Changing a minibinder against a DUF374 domain-containing protein

The target is a DUF374 domain-containing protein from Alphaproteobacteria.

Target sequence: MLAAALRAMRGSASARRFGAALAVGYISLCRRTGRWEIIGEDTRELLSSGRGRFVLALWHGRLMMLPTEMRDNVIVRAIISRNTDGEFISGLVDRYGIRTIRGSTRDRRKPGLDKGGRAAFLAGLHALKEEQDVILVLTPDGPRGPRMRCQNGVATLSVMSGVPVVPWSFSASRGRFLRSWDRFMLVLPFSRGVIAFGAPIPPPADRTAEAIEAHRLRIEAEITALTRAADAQVGRVTPVPGPAPK

Starting binder: DEEEELLNLVIEVVKNNPKNKDAAKKIFSEYITKEELKELIEKYKDRIKAEGDEELYERMKELLED

Here is the predicted structure of the unmutated complex.
């Protein structure tokens, strides 16, 4: 009884919304107090136009500063895990105008066998095929890694929808790499920072397994190269990628 | 609606990988179980034959074999 009540209090919707508000405030503080340079201004302007369909792909450990780059006039969908952190993440991204894609539009249910989010994958594919203008945000190495290894889903989404992949990353001079599997970069205020947009990677015209695999490898290489460039610009060494998936 | 997206995905993968059953299975195996694929193929049998022909239907059934 008492233990259950304490867990309910810690997990309350009000506490999660308050925590999300604090996180937004902290992210904004880091963005405003730092000196941020943009790599790939042409791509940034393209995405900010509100026109076209893109997959925006970034490593899970480089998520923190992404919301600050989303514009009100741009339709953004993000694939979010359905686990216990989902309500906190949803509250955070809602304050930036980002809509989430989860098993159903409001649901906490999991897809059948597919722990990696079959419903989310299919909803993302549907959005890329049917919406006139949309940016679909995803982390190809998530939710469980290996770190900085592109899983099949992003390449399949891009090839089957015909939508290009835009690599994205950031770095900060006062960033701290957490000890998590993704080496999450926690930004501190007053950083020299880089926000980096990679050139769009067009999908191959053919939809063979070989073409999808080549696209996956290119996406992985481009996000990592962009991440290394951002880190180098602020004097950091990029964490070592996890083991390649079989 | 989700079912139709899944069917379309499987059809496109099979059509684009005519000689490599294992490669086709690799693309979608994370998203559909063998039992679900069997049910999907049976439910949409007529549509699958309309999309390709008997050969497409037979190739999709081959995905159920190991």
């Amino acid at each position: 009884m008492l233990a259950a009540a304490l867990r309910a209090m810690r997990g309350s919707a009000s506490a999660r919304r308050f925590g999300a508000a604090l996180a937004v405030g902290y992210i904004s503080l880091c963005r405003r107090t730092g000196r941020w340079e943009i790599i790939g201004e042409d791509t940034r302007e393209l995405l900010s136009s509100g026109r076209g369909r893109f997959v925006l792909a970034l490593w899970h450990g480089r998520l923190m500063m992404l919301p600050t780059e989303m514009r009100d006039n741009v339709i953004v969908r993000a694939i979010i895990s359905r686990n216990t952190d989902g309500e906190f993440i949803s509250g955070l991204v809602d304050r930036y105008g980002i809509r989430t894609i989860r098993g159903s539009t409001r649901d906490r249910r999991k897809p059948g066998l597919d722990k990696g989010g079959r419903a989310a994958f299919l909803a993302g594919l549907h959005a890329l095929k049917e919406e006139q203008d949309v940016i679909l945000v995803l982390t190809p190495d998530g939710p469980r890694g290996p770190r900085m290894r592109c899983q099949n889903g992003v390449a399949t989404l891009s090839v089957m929808s015909g939508v290009p992949v835009v690599p994205w990353s950031f770095s900060a001079s006062r960033g701290r790499f957490l000890r998590s599997w993704d080496r999450f970069m926690l930004v501190l205020p007053f950083s020299r920072g880089v926000i980096a947009f990679g050139a769009p990677i067009p999908p191959p015209a053919d939809r063979t397994a070989e073409a999808i695999e080549a696209h996956r490898l290119r996406i992985e290489a481009e996000i990592t190269a962009l991440t290394r460039a951002a880190d180098a610009q602020v004097g950091r060494v990029t964490p070592v990628p996890g083991p390649a998936p079989k | 609606d989700e079912e139709e997206e899944l069917l379309n995905l499987v059809i496109e993968v099979v059509k684009n990988n005519p000689k490599n059953k294992d490669a086709a299975k690799k693309i979608f195996s994370e998203y559909i179980t063998k039992e679900e694929l069997k049910e999907l193929i049976e439910k949409y049998k007529d549509r699958i034959k309309a999309e390709g022909d008997e050969e497409l239907y037979e190739r999709m059934k081959e995905l159920l074999e190991d």

Every structure and binding effect described here is predicted by computer, not measured.

Q: How do L9K, N17D and T33S together affect the starting binder, our first template?

A: The mutant is predicted to fall far short of it. In the template, binder L9 grazes target F121 and M160, N17 hydrogen-bonds to the backbone of target A209, and T33 rests against target L113. The mutant cannot be placed reliably on the target. A charged lysine may sit badly beside those greasy side chains, but the three changes cannot be separated.

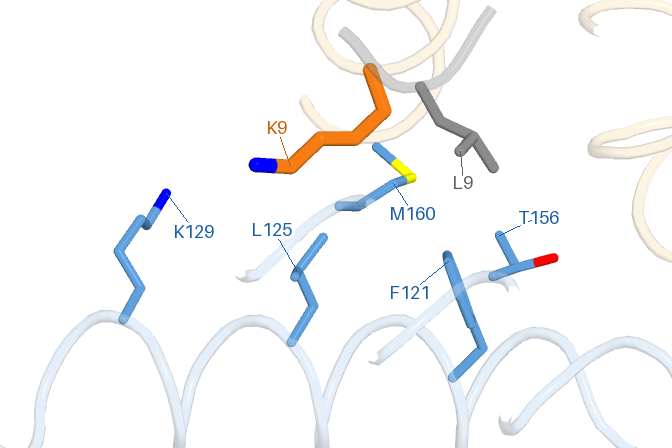
L9K near target F121, L125 and M160, with the old side chain gray, the new one orange and target residues blue. Here and below, any dashes link polar atoms that lie close in one sampled model; the text follows the consensus of the predictions, so the two can differ.

Q: E5S with I27M: good idea or bad idea for binding?

A: Neither, really. Predicted binding holds steady. Serine at binder position 5 keeps the contact with target L122 but loses glutamate's contact and hydrogen bond with H126. Methionine, hydrophobic like the isoleucine it replaces, still lies against target A209 and I212.

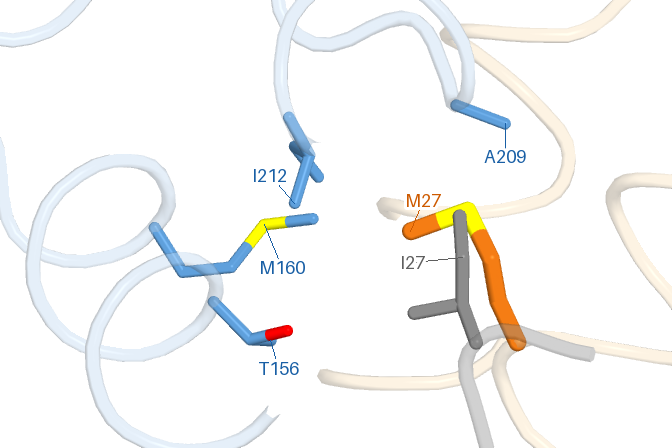
I27M beside target T156, M160, A209 and I212.

Q: Claim: the E2Y, I27Y, I32M mutant binds better than the template. Agree or disagree?

A: Disagree; it is predicted to bind far worse, with no dependable binding position. Tyrosine cannot replace binder E2's salt bridge to target R118, and may be too bulky for I27's place against target A209 and I212. Binder I32 only brushes the target to begin with.

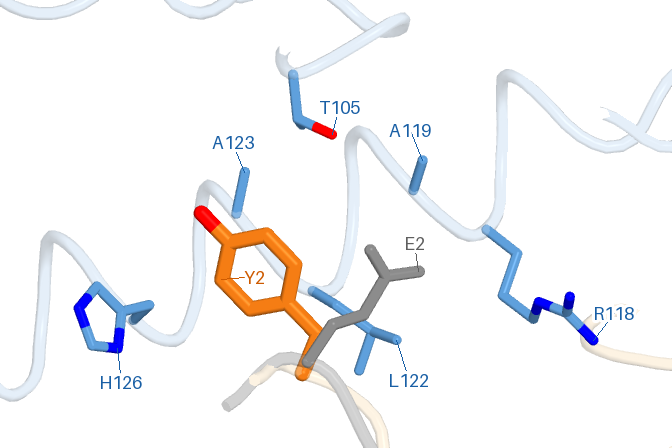
E2Y near target R118, A119 and L122.

Q: Do V13R, E30D and E36Q make the binder less effective?

A: Yes, much less in the prediction, which finds no trustworthy arrangement. E36Q removes the charge that pairs with target R118, while V13R puts a charge near hydrophobic target M160. Either could hurt. E30D shortens a side chain that only skims target L113 and N152.

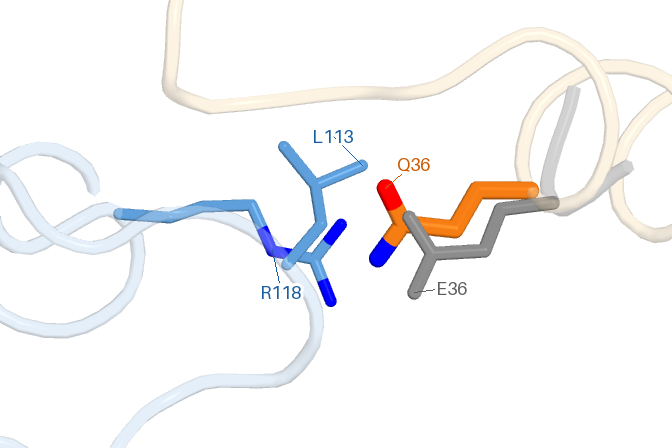
E36Q, laid onto the template's pose, with target L113 and R118.

Q: Would you keep the E30H, I32Y mutant or drop it?

A: Drop it; predicted binding suffers badly. Both binder positions lie in a loop and make only faint contact, E30 with target L113 and N152, and I32 with L113 and R118. The mutant's placement is uncertain, and those light contacts do not explain so large a loss.

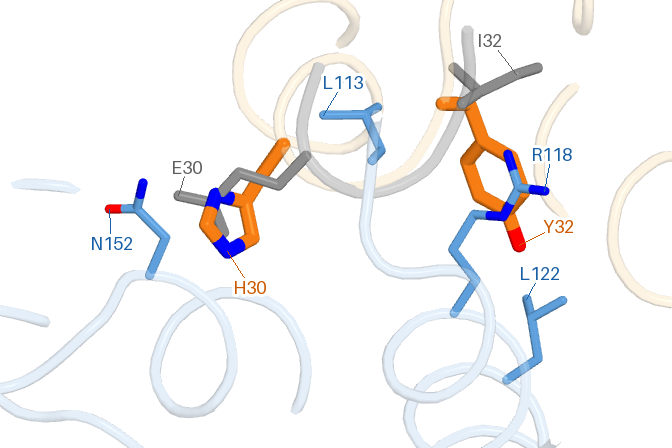
E30H and I32Y near target L113, R118 and N152.

Q: How does the E2M, N17Q, I27A mutant compare with the template?

A: It probably underperforms by a wide margin, and has no reliable modelled position. Methionine cannot form E2's salt bridge to target R118, glutamine may overreach N17's hydrogen bond to the target backbone, and alanine offers target A209 and I212 less surface than I27 does. Any of these could contribute.

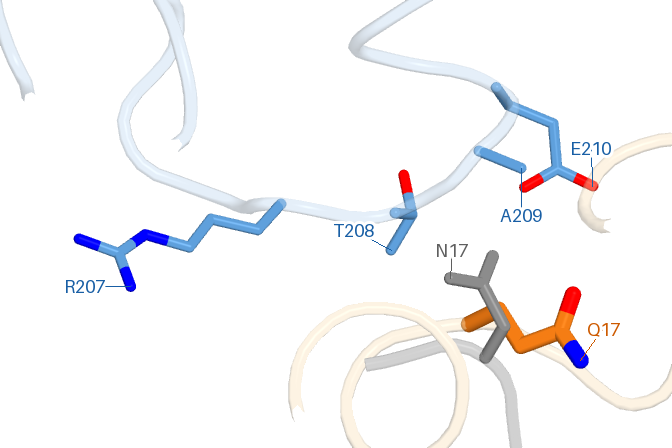
N17Q beside target R207, T208, A209 and E210.

Q: Are L9A, N20Q and E30R a good idea or a bad one?

A: A bad one; predicted binding drops. All three original residues are marginal contacts: L9 with target F121 and M160, N20 with E210, and E30 with L113 and N152. Shrinking a hydrophobic side chain or reversing a charge could matter, but the mutant is placed too uncertainly to tell.

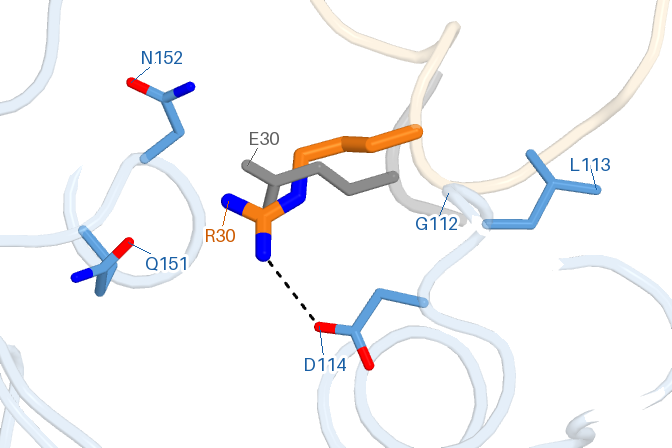
E30R near target L113, D114 and N152.

Q: Claim: A23I with I27S improves on the template. Agree or disagree?

A: Disagree; the pair is expected to bind worse, and its placement is unclear. Both positions are on the binder's second helix, near target A209. Isoleucine may crowd a spot that alanine just reaches, while small, polar serine probably cannot replace I27's hydrophobic contact with target A209 and I212.

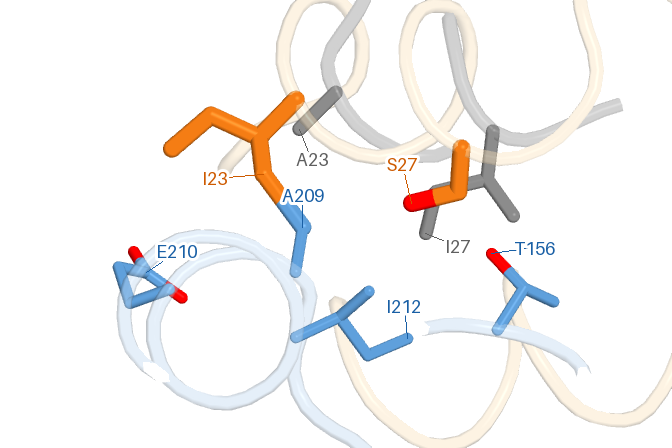
I27S and A23I near target A209, E210 and I212.

Q: Do E2F and E12K leave the binder less effective?

A: Yes, it is predicted to be far less effective, with no convincing fit. Binder E2 pairs with target R118, and E12 with target K129 and R207. The mutant gives up both acids and puts a positive charge where positive target residues would probably repel it.

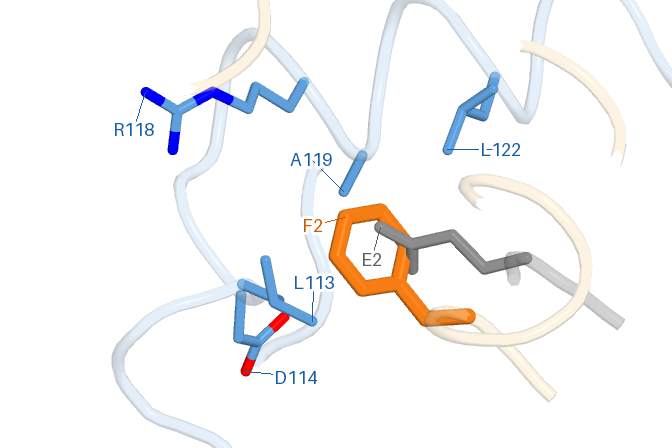
E2F beside target R118, A119 and L122.

Q: Keep or drop the mutant with E12S, I32R and E36A?

A: Drop it; computed binding falls sharply and no reliable complex emerges. It removes the acids that pair with target K129 and R207 (E12) and R118 (E36). I32R also adds a positive charge near target R118, so a poorer charge match is a plausible cause.

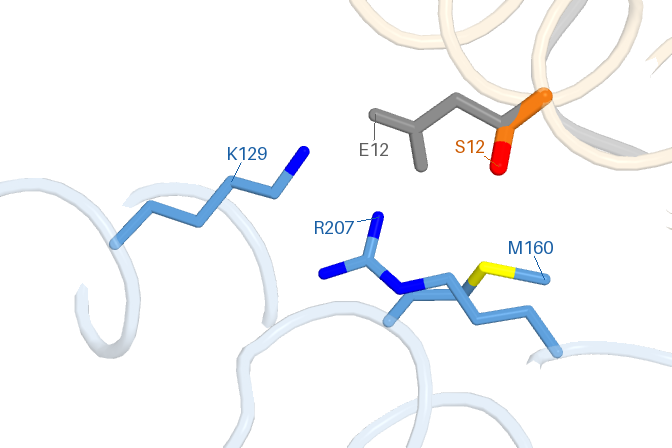
E12S, laid onto the template's pose, with target K129, M160 and R207.

Q: What do E5D and N16A do to the binder?

A: The mutant probably matches the template. Aspartate, like serine earlier, touches target L122 but loses H126, suggesting that glutamate's hydrogen bond there is dispensable. Alanine at binder position 16 still rests against target R207. The template remains the starting design.

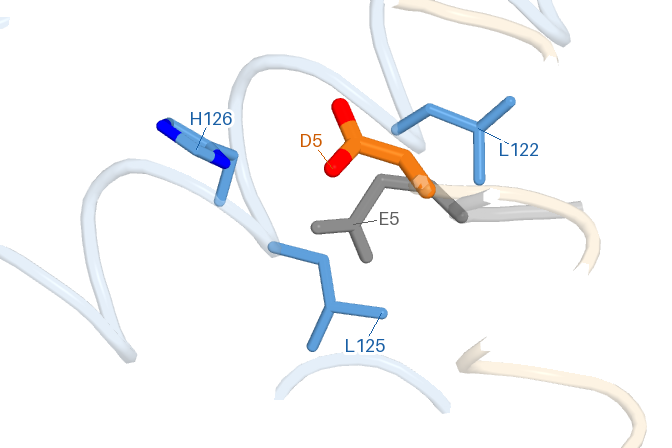
E5D beside target L122, L125 and H126.

Q: E5Y with L9F: good idea or bad idea?

A: Good idea; predicted affinity rises. Tyrosine keeps E5's contacts with target L122 and H126, including the hydrogen bond. Where leucine only grazed the target, F9 settles against F121, L125 and T156, and binder E12 also gains contact with target M160. The larger ring plausibly fills this mostly hydrophobic patch better, though the credit may be shared with Y5. This mutant becomes the template.

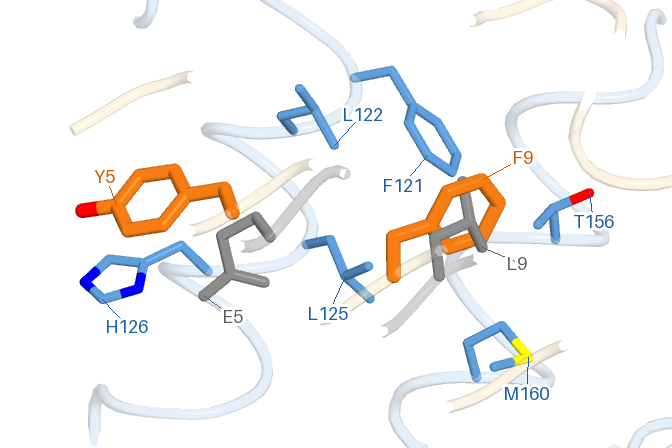
L9F and E5Y among target F121, L122, L125, H126 and T156.

Q: Claim: adding A23S and I41A makes a better binder. Agree or disagree?

A: Agree, it is predicted to bind better. Binder A23 only skims target A209, whereas serine hydrogen-bonds to that residue's backbone with little added bulk. Position 41, on the third helix, has no steady target contact before or after. The new bond is a plausible explanation, although I41A could act indirectly, and the gain comes despite binder E12 losing its salt bridge to target K129. Both changes join the template.

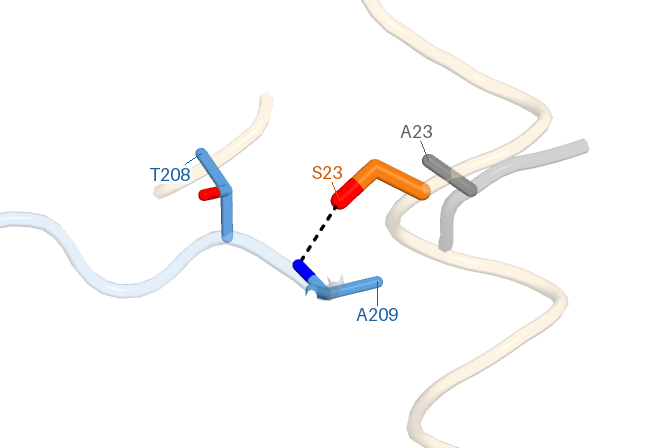
A23S beside target T208 and A209.

Q: Do E2H, F9L and N16Y make the binder less effective?

A: Yes, far less by prediction, and it cannot be placed with confidence. In the template, E2 pairs with target R118 and hydrogen-bonds to S104, F9 lies against target F121, L122, L125 and T156, and N16 meets R207. The mutant loses both the acid and the phenylalanine ring while adding bulk at 16, so no single cause stands out.

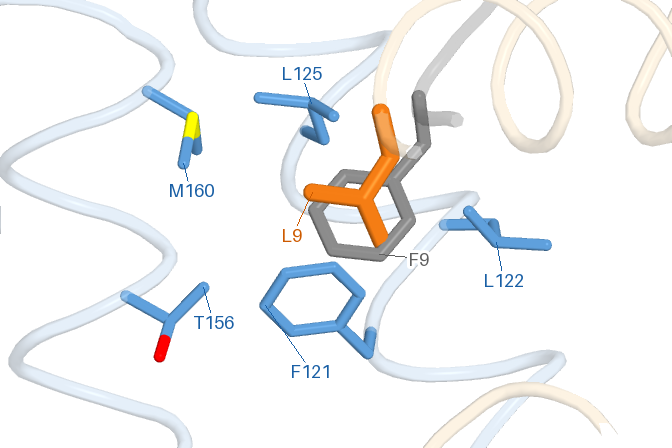
F9L among target F121, L122, L125, T156 and M160.

Q: Would you keep Y5W, N16A and L64A, or drop them?

A: Keep them; predicted binding improves. Tryptophan meets target L122, A123 and H126 just as tyrosine does, hydrogen bond included, and its broader ring may cover them better. A16 retains the contact with target R207, and position 64, on the fourth helix, makes no lasting target contact either way. Elsewhere, binder E12 regains its salt bridge to target K129, while F9 loses touch with L122. All three changes enter the template, with none individually proven.

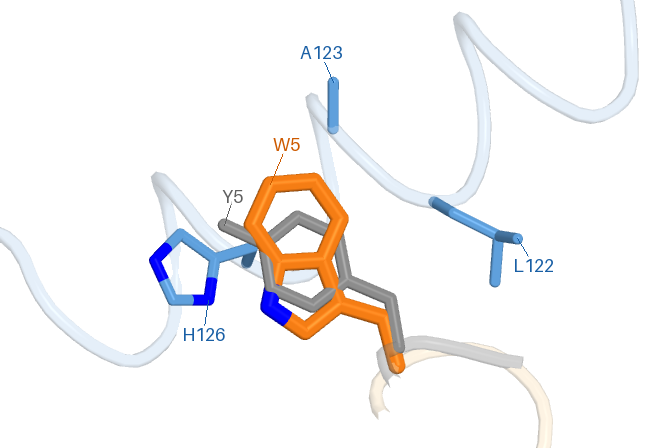
Y5W beside target L122, A123 and H126.

Q: How does F9L with E12L compare with the template?

A: It probably underperforms. L9 touches target L122 but gives up phenylalanine's contacts with F121, L125 and T156. L12 trades the salt bridge to target K129 for contact with M160 and R207. Binder I27 newly reaches target M160 and E36 pairs with target K115, but these gains apparently cannot cover the losses. The template stays.

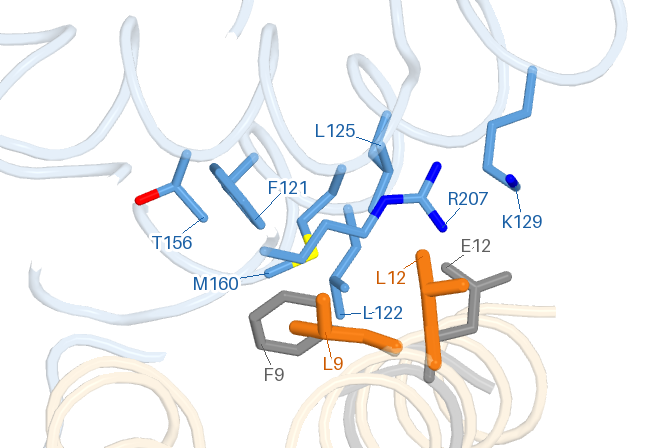
F9L and E12L near target F121, L125, K129, M160 and R207.

The best design overall therefore carries E5W, L9F, N16A, A23S, I41A and L64A. It is predicted to bind far better than the start, with a confidently modelled interface.

Final binder: DEEEWLLNFVIEVVKANPKNKDSAKKIFSEYITKEELKELAEKYKDRIKAEGDEELYERMKELAED

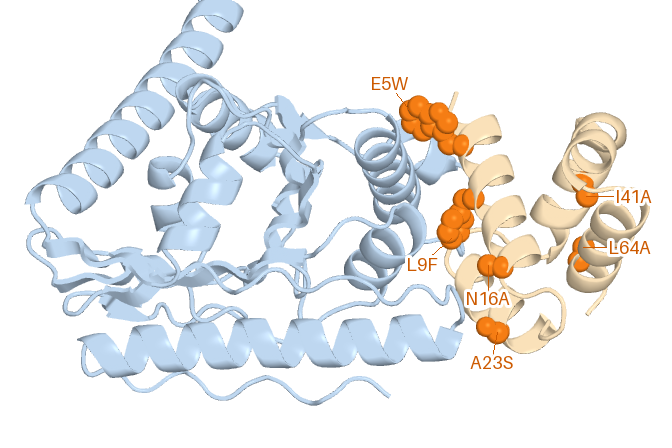
The final complex, with the target pale blue, the binder pale orange and side chains that differ from the start as orange spheres.

For this target, the predictions favor a first binder helix that lays large rings on the target's hydrophobic surface: tryptophan at 5 against L122, A123 and H126, and phenylalanine at 9 against F121, L125 and T156. Binder L6, V13 and Y31 extend that cover to target R118, F121, L122 and M160. Around it they favor acids, with binder E2 and E36 pairing with target R118, and E12 with K129.

Near target residues 207 to 212, the predictions favor modest side chains. Binder N17 and S23 hydrogen-bond to the target backbone, alanine suffices at 16, and position 27 suits a medium hydrophobic residue, isoleucine or apparently methionine.

They disfavor mutants that remove the acids at 2, 12 or 36, put lysine, alanine or leucine in place of the favored ring at 9, make position 27 tiny or aromatic, or alter loop positions 30 and 32. Since every mutant combines changes, these preferences are inferred from combinations.